Biochemist: The target is a RusA family crossover junction endodeoxyribonuclease: MKSITLVLPYPISANRYWRTYMPKGFKAPVTTLSAEAKAYKKLVAGIIHRAGVRKPFDGRVAVDIALYPHRPQDWARRAKKDPECWDDDVQCIDLDNANKVLLDSLKGLVFHDDKWVRKLFGERMEPDGDARVVVTITQLVPERAQQGLFAARQKHRATRGNDGTCSSTETLGSLGGRHRKLASNLRGD

The starting design is a 64-residue minibinder: SYEEMKEHIEALPKKYLGQGLEVFAEKAKEFIKKEYSDYSDEEQEEIYIEFLEGYPEAMLKKMQ

Modelled complex:
Amino acid sequence: MKSITLVLPYPISANRYWRTYMPKGFKAPVTTLSAEAKAYKKLVAGIIHRAGVRKPFDGRVAVDIALYPHRPQDWARRAKKDPECWDDDVQCIDLDNANKVLLDSLKGLVFHDDKWVRKLFGERMEPDGDARVVVTITQLVPERAQQGLFAARQKHRATRGNDGTCSSTETLGSLGGRHRKLASNLRGD
Amino acid sequence: SYEEMKEHIEALPKKYLGQGLEVFAEKAKEFIKKEYSDYSDEEQEEIYIEFLEGYPEAMLKKMQ
């Protein structure tokens, strides 16, 4: 099982990444990459290459996205007033918008195509300085680890008697037990 | 001048690198409108594209 973590530039918004227009003589609009998208993709490709990734992961992947907006200059004043929620008003692109741009920029470089992305997790993080996104891509094993630990996952907390197939108290966000796996196959330990 | 433009293409990415490409692009357009106002819209767009093309290399150097 393989995993890689990349620190990527803060993504541009989808409406700046793709441009849609009606070419003369066409009956339907055309969508293409903007100049900004091309610059973004080139930077992402350079980071991937510097990290030593020479080919995409084969098969299924999980993509974990931590989005850091830029920390505003007055962050300390805001945090003093509301330590728990001060960053709610910090300007940040929507997670779904960021996911679209990031998956497009990673496609063909760290995974072959979006259809292989079987898990996608995104989180907007408290700003701590520079705008950036931290992405972890993990190659997934489609068989025993999932069958034994999280069968029918999302609610597969049926009692497991003495079959010994997994840390059966599956914790998959709904039912527990999902991350109590003692073996370090998927989590990199 | 060409040498002056090249210096700006290399310097501007460093100034805004921590705020992301979209902020850099906005600042590049503002700078071009101010400093290259004598140029046609098409020429300003060409200069803008050169700023964008310089951004990846500047970021890669910063992210060592």

Where do they meet?

Structural biologist: The binder's third helix lies against a helical stretch of the target from Ala35 to Arg50. Its second helix reaches target Ile12, Ser13, Arg16 and Tyr40, and its first meets target loop residues His70 and Ala131. All structures and binding effects here come from computation, not measurement. Each trial alters the best binder so far, the template.

Biochemist: Can Met59Asp be regarded as beneficial for engaging the target?

Structural biologist: No, it is predicted to be highly detrimental. Met59, in the third helix, rests against target Leu43, and with aspartate the binder has no reliable placement. A short, charged side chain probably suits that hydrophobic surface poorly.

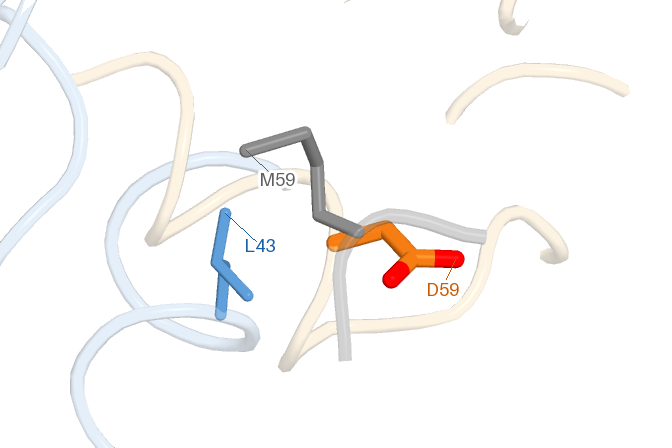
Met59Asp overlaid on the template's pose near target Leu43, with the old side chain gray, the new one orange and the target blue. Each close-up shows one of several predicted models, with close polar atoms joined by dashes; a bond that most other predictions lack is treated as absent in the text.

Biochemist: Is Pro13Leu/Lys29Arg predicted to bind more strongly?

Structural biologist: Yes, it is, and it becomes the template. Position 13, in the first helix, has no lasting target contact with either residue, while lysine and arginine at 29, in the second, only graze target Glu36. The contacts don't explain the gain, and neither substitution can take sole credit.

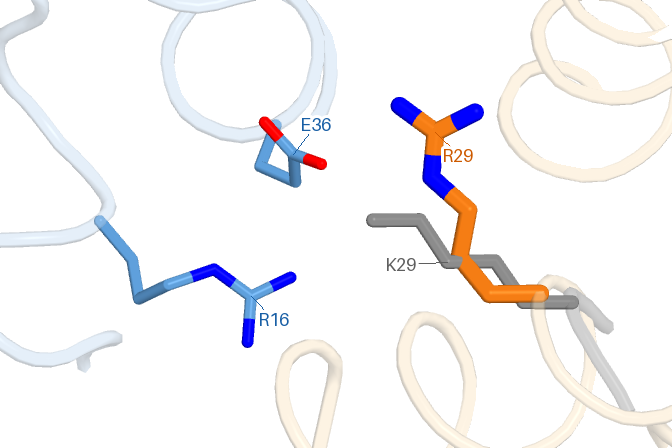
Lys29Arg with target Arg16 and Glu36.

Biochemist: Does Ile49Glu/Leu60Met weaken or strengthen the grip?

Structural biologist: Neither, the predicted grip is essentially unchanged, so the template stays. In the third helix, position 49 gives up a faint touch on target Ala35. Methionine at 60, also hydrophobic, covers target Leu43, Gly46, Ile47 and Arg50 as leucine does, and keeps the backbone hydrogen bond to Arg50.

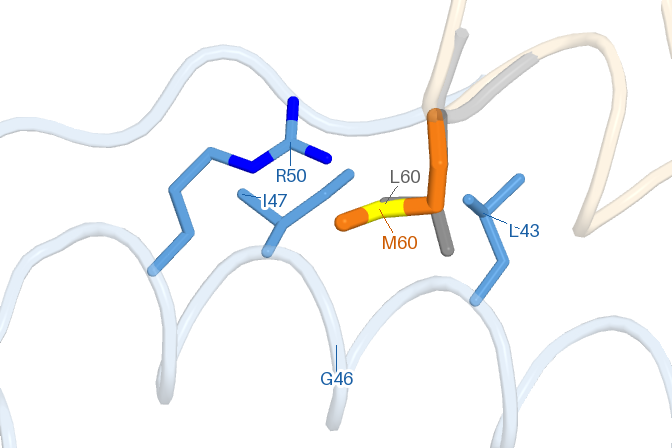
Leu60Met with target Leu43, Gly46, Ile47 and Arg50.

Biochemist: Does binding get worse or better with Glu30Lys?

Structural biologist: Most likely neither, by the prediction, and it is not kept. This second-helix position makes no stable target contact with either charge, which may be why the reversal is tolerated.

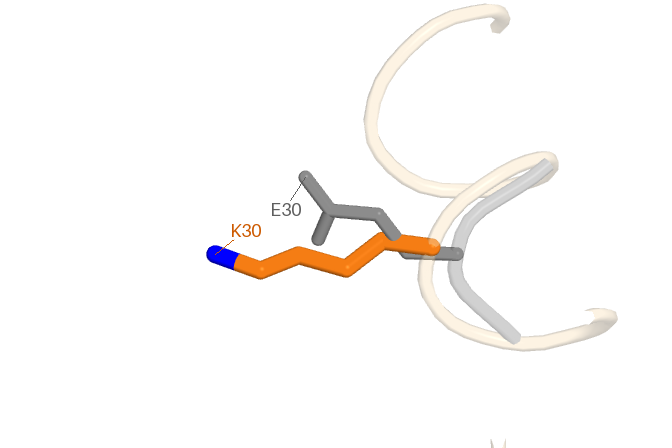
Glu30Lys, with no target residue near enough to draw.

Biochemist: What is the net effect of Glu22Ala/Glu26Lys?

Structural biologist: A net loss in predicted binding. In the second helix, Glu22 lies against target Ile12 and Arg16 and hydrogen-bonds to the side chain and backbone of target Ser13, while Glu26 forms a salt bridge with that arginine. Alanine only brushes the arginine, and lysine, sharing its charge, finds no steady partner. Contacts with target His70, Asp130 and Ala131 also go. Either substitution could be responsible.

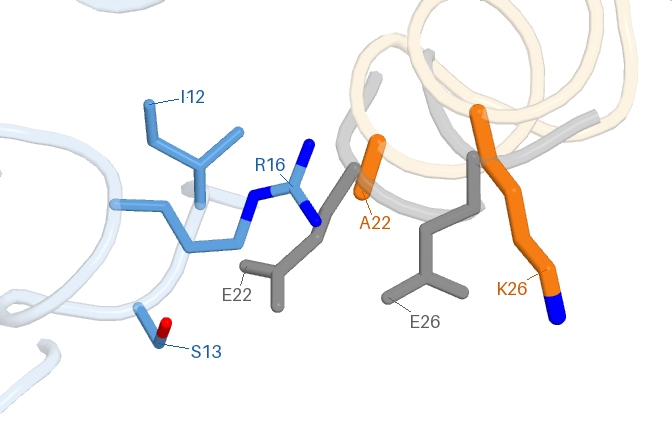
Glu22Ala/Glu26Lys with target Ile12, Ser13 and Arg16.

Biochemist: Is Leu52Lys beneficial for engagement?

Structural biologist: No, it is computed to be very harmful. Leu52, in the third helix, sits against target Ala35 and Glu36, and the lysine variant has no dependable pose. Despite the nearby glutamate, a charge apparently cannot replace leucine's packing.

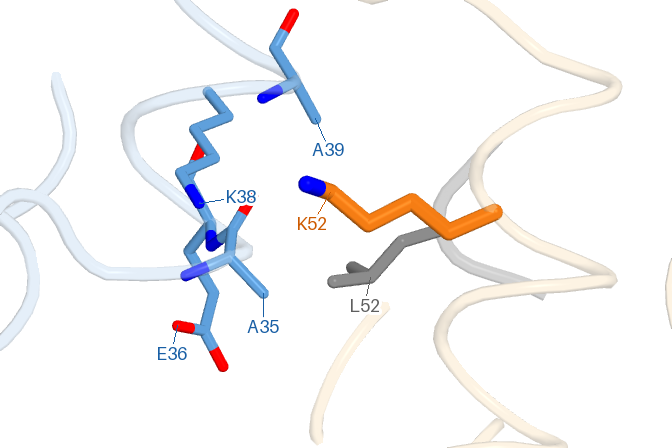
Leu52Lys overlaid on the template's pose, with target Ala35, Glu36, Lys38 and Ala39.

Biochemist: Is Arg29Asp expected to bind more strongly?

Structural biologist: No, it is expected to bind far more weakly. Only a glancing contact with target Glu36 disappears, too little to explain the drop. Aspartate may repel that glutamate, whereas lysine or arginine would complement it.

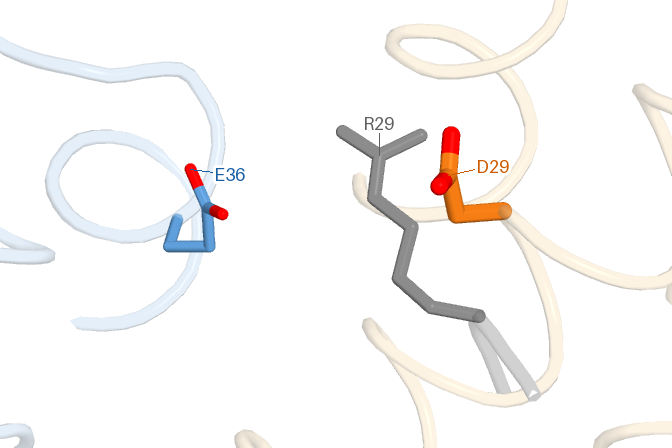
Arg29Asp with target Glu36.

Biochemist: Does Leu21Val/Leu52Arg loosen or tighten the grip?

Structural biologist: It greatly loosens the modelled grip. Leu21, in the second helix, nestles against target Ile12, Ala39 and Tyr40, and Leu52 against target Ala35 and Glu36. The variant cannot be placed with confidence. Valine may be too short, or arginine too long and polar, but this trial cannot separate them.

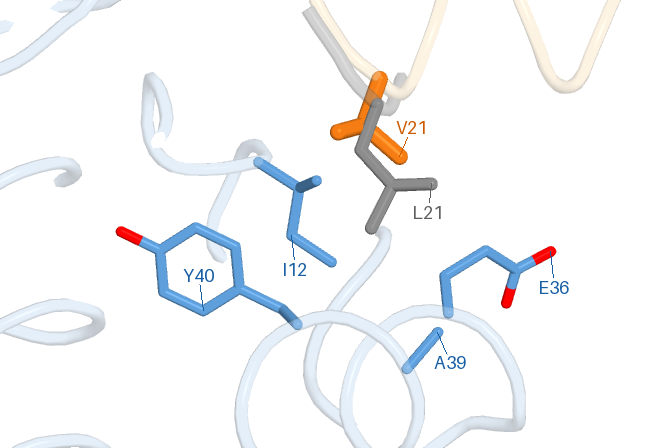
Leu21Val overlaid on the template's pose, with target Ile12, Glu36, Ala39 and Tyr40.

Biochemist: Is binding worse or better with Tyr48Asn/Pro56Tyr?

Structural biologist: Much worse, the prediction says. In the third helix, Tyr48 leans on target Glu36 and hydrogen-bonds to it, whereas the shorter asparagine only skims it and target Ala35. At 56, tyrosine keeps proline's contact with target Leu43 but trades target Ala39 for Lys42. New contacts elsewhere, including a salt bridge from binder Arg29 to target Glu36, evidently fail to compensate.

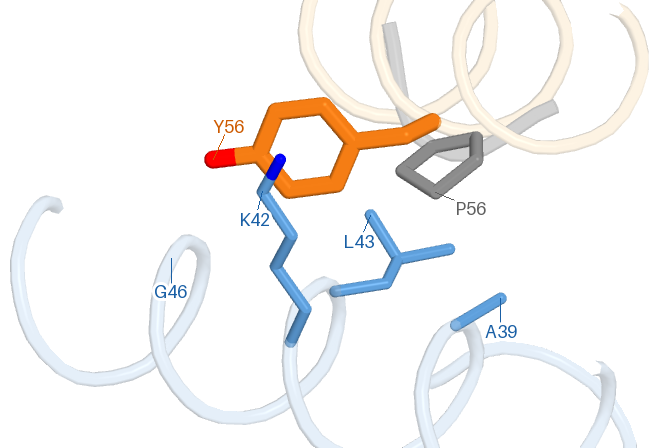
Pro56Tyr with target Ala39, Lys42, Leu43 and Gly46.

Biochemist: What net effect does Tyr55Arg/Pro56Gly have?

Structural biologist: A large loss in computed binding. Both original third-helix residues press on target Leu43, and proline also meets target Ala39. Arginine holds no steady contact, and glycine hardly reaches the leucine. Binder Leu60 also loses its hydrogen bond to target Arg50. Reduced hydrophobic cover is a plausible cause, and glycine may loosen the helix too.

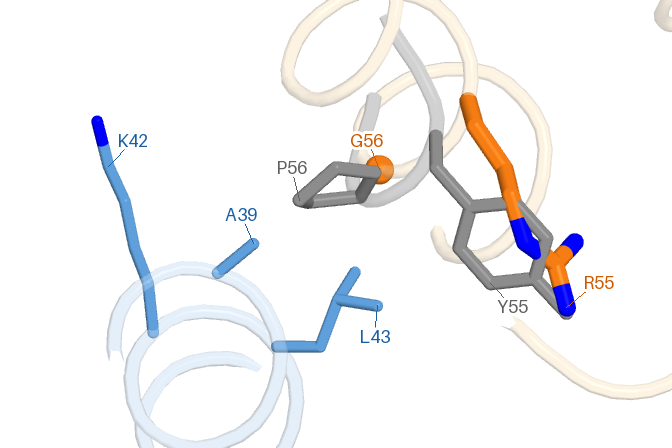
Tyr55Arg/Pro56Gly with target Ala39, Lys42 and Leu43.

Biochemist: Can Tyr48Arg be counted as beneficial?

Structural biologist: No, it is predicted to be strongly detrimental. Arginine forms a salt bridge with target Glu36 in place of tyrosine's hydrogen bond and packing, and binder Leu60 loses contact with target Gly46. The aromatic ring's fit seems worth more here than a charge pair.

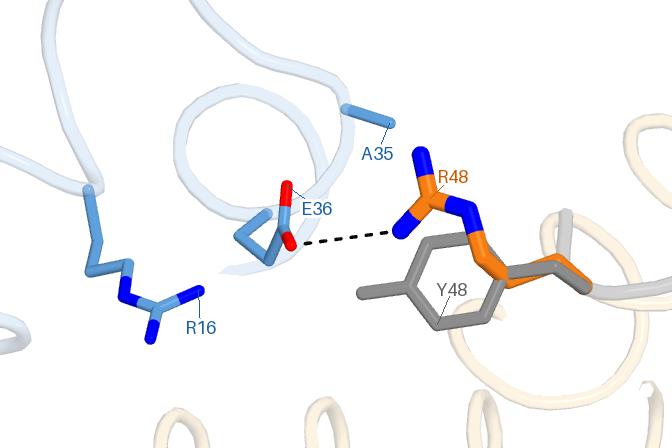
Tyr48Arg with target Arg16, Ala35 and Glu36.

Biochemist: Is Gly20Ile predicted to bind more tightly?

Structural biologist: No, its predicted binding is far weaker. Gly20, in the loop between the first two helices, only grazes target Ala131, yet the variant has no trustworthy pose. The turn may need glycine's backbone freedom, or lack room for a branched side chain.

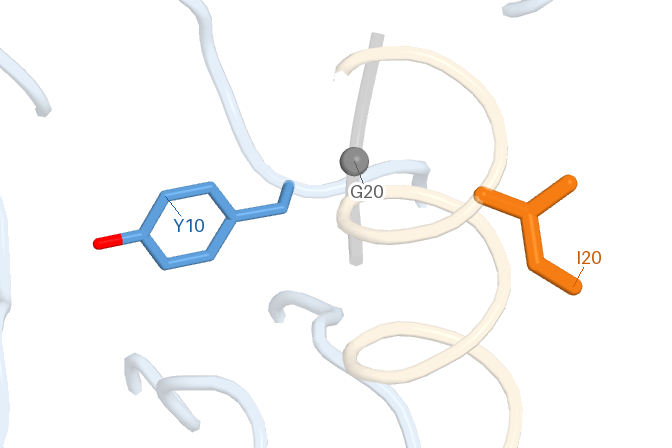
Gly20Ile overlaid on the template's pose, with target Tyr10.

Biochemist: Does Leu52Asn weaken or strengthen the hold?

Structural biologist: It sharply weakens the expected hold. Leucine's fit against target Ala35 and Glu36 gives way to an uncertain placement of the whole binder. Since neutral asparagine fares like lysine, the problem is probably lost hydrophobic packing more than charge alone.

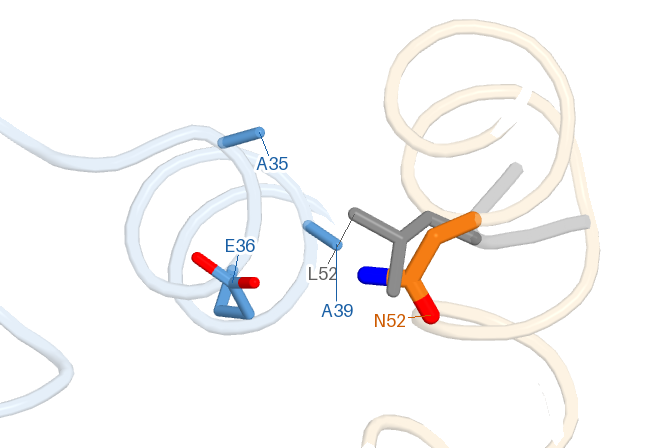
Leu52Asn overlaid on the template's pose, with target Ala35, Glu36 and Ala39.

Biochemist: Does Leu21Phe/Pro56Phe make binding worse or better?

Structural biologist: Far worse, as modelled. Phe21 keeps target Ile12 but leaves target Ala39 and Tyr40 for Glu36. Phe56 keeps proline's partners and spreads onto target Pro9, Ile12 and Tyr40. The binder shifts, losing its first-helix contacts with target His70 and Ala131. Together the rings may be too bulky for the original seating.

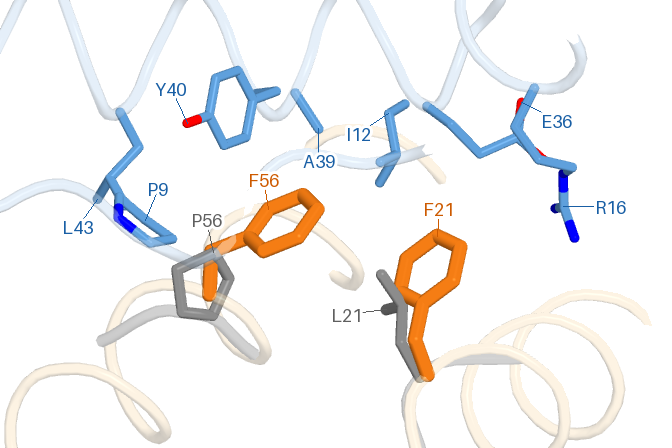
Leu21Phe/Pro56Phe with the template overlaid on the new pose, among target Pro9, Ile12, Arg16, Glu36, Ala39, Tyr40 and Leu43.

Biochemist: What is the net result of Leu21Ile/Ile49Thr?

Structural biologist: A net loss in predicted binding. Isoleucine at 21 retains target Ala39 and Tyr40 but loses target Ile12, and threonine at 49 drops the light touch on target Ala35. Position 49 accepts glutamate in an earlier pair, so I suspect the altered branching at 21, though it is not isolated.

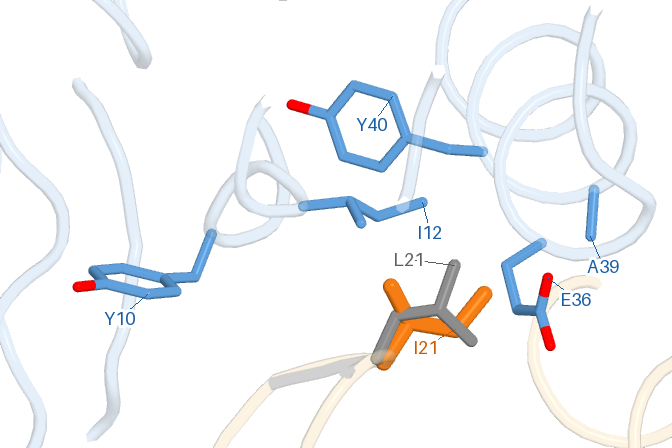
Leu21Ile with target Tyr10, Ile12, Glu36, Ala39 and Tyr40.

Biochemist: Can Pro56Asn be regarded as beneficial?

Structural biologist: Yes, it is predicted to be beneficial, and it joins the template. Asparagine preserves the packing against target Ala39 and Leu43 and adds a hydrogen bond to that alanine's backbone, which proline cannot donate. Binder Leu52 leaves target Glu36 and takes over target Ala39 from binder Leu21, while binder Met63 gains target Leu8. The new bond probably helps, as may removing proline from a helix.

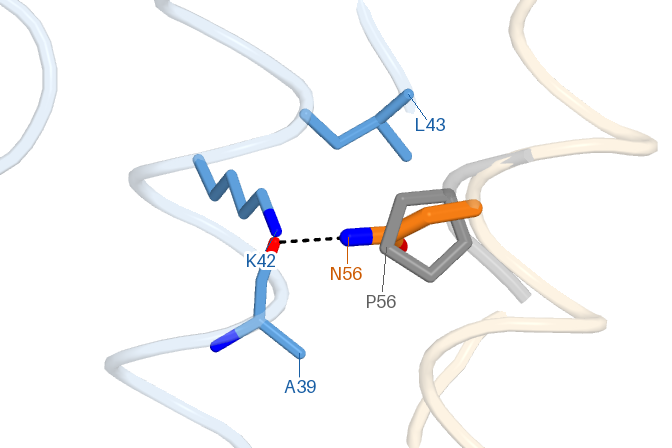
Pro56Asn with target Ala39, Lys42 and Leu43.

Biochemist: Is Ser1Gly/Leu13Ala expected to bind more strongly?

Structural biologist: No, expected binding is comparable, and the template stays. Neither the binder's N-terminus nor position 13 holds on to the target, before or after, although binder Asn56 loses its packing against target Ala39. Leucine's bulk at 13 seems dispensable.

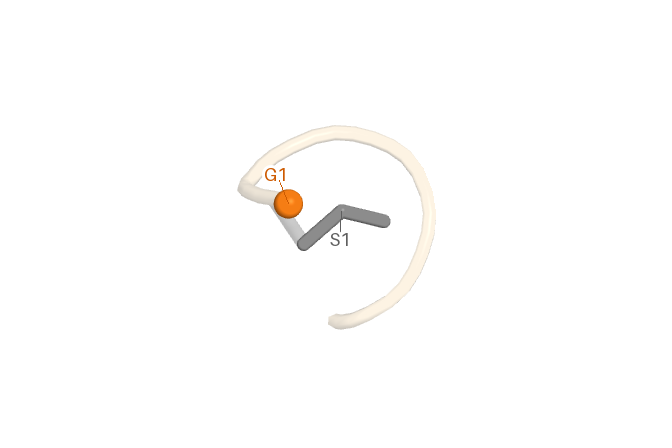
Ser1Gly, with no target residue within drawing range.

Biochemist: Does Gln64Glu weaken or strengthen the grip?

Structural biologist: Neither, the computed grip is about the same, so it is not adopted. The binder's C-terminal glutamine just brushes target Arg50, while glutamate lies against it and forms a salt bridge. At a chain end, the cost of shedding water and losing mobility may cancel that attraction.

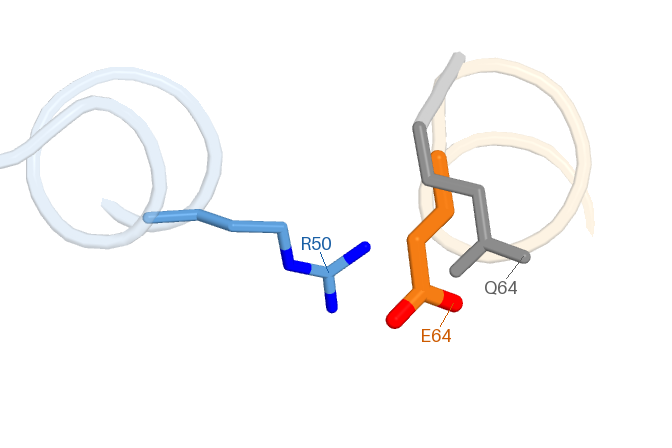
Gln64Glu with target Arg50.

Biochemist: Which design is best overall?

Structural biologist: Pro13Leu/Lys29Arg/Pro56Asn, which has a confidently modelled interface and is predicted to bind far better than the start: SYEEMKEHIEALLKKYLGQGLEVFAEKAREFIKKEYSDYSDEEQEEIYIEFLEGYNEAMLKKMQ

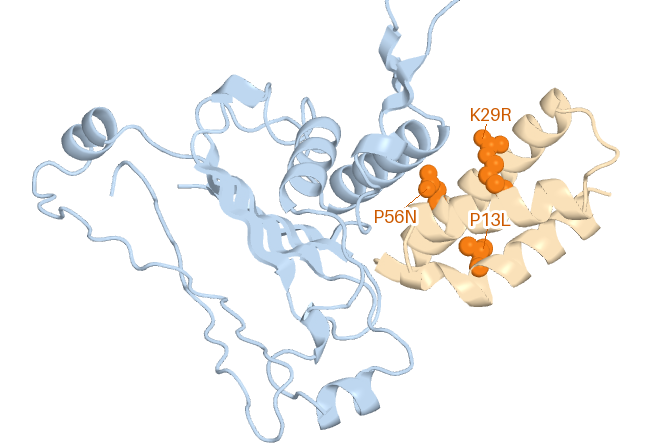
The final complex, with the target pale blue, the binder pale orange and the side chains of Pro13Leu/Lys29Arg/Pro56Asn as orange spheres.

Biochemist: What does this target want from a binder?

Structural biologist: The predictions favor a largely hydrophobic face on the third helix: Leu52 against target Ala35 and Ala39, with Tyr55, Met59 and leucine or methionine at 60 around target Leu43. Within it, they favor side chains that both pack and hydrogen-bond, Tyr48 to target Glu36 and Asn56 to the backbone of target Ala39.

Elsewhere they favor glycine at 20 and a positive residue at 29. Paired substitutions also suggest keeping Leu21 against target Ile12 and Tyr40, and glutamates at 22 and 26 facing target Ser13 and Arg16.

They argue against polar residues at 52, aspartate at 29 or 59, isoleucine at 20, and large rings at 21 and 56 together. An added salt bridge is no guarantee here: it brings no predicted gain at the binder's end, and accompanies a large loss when it replaces the packing of Tyr48.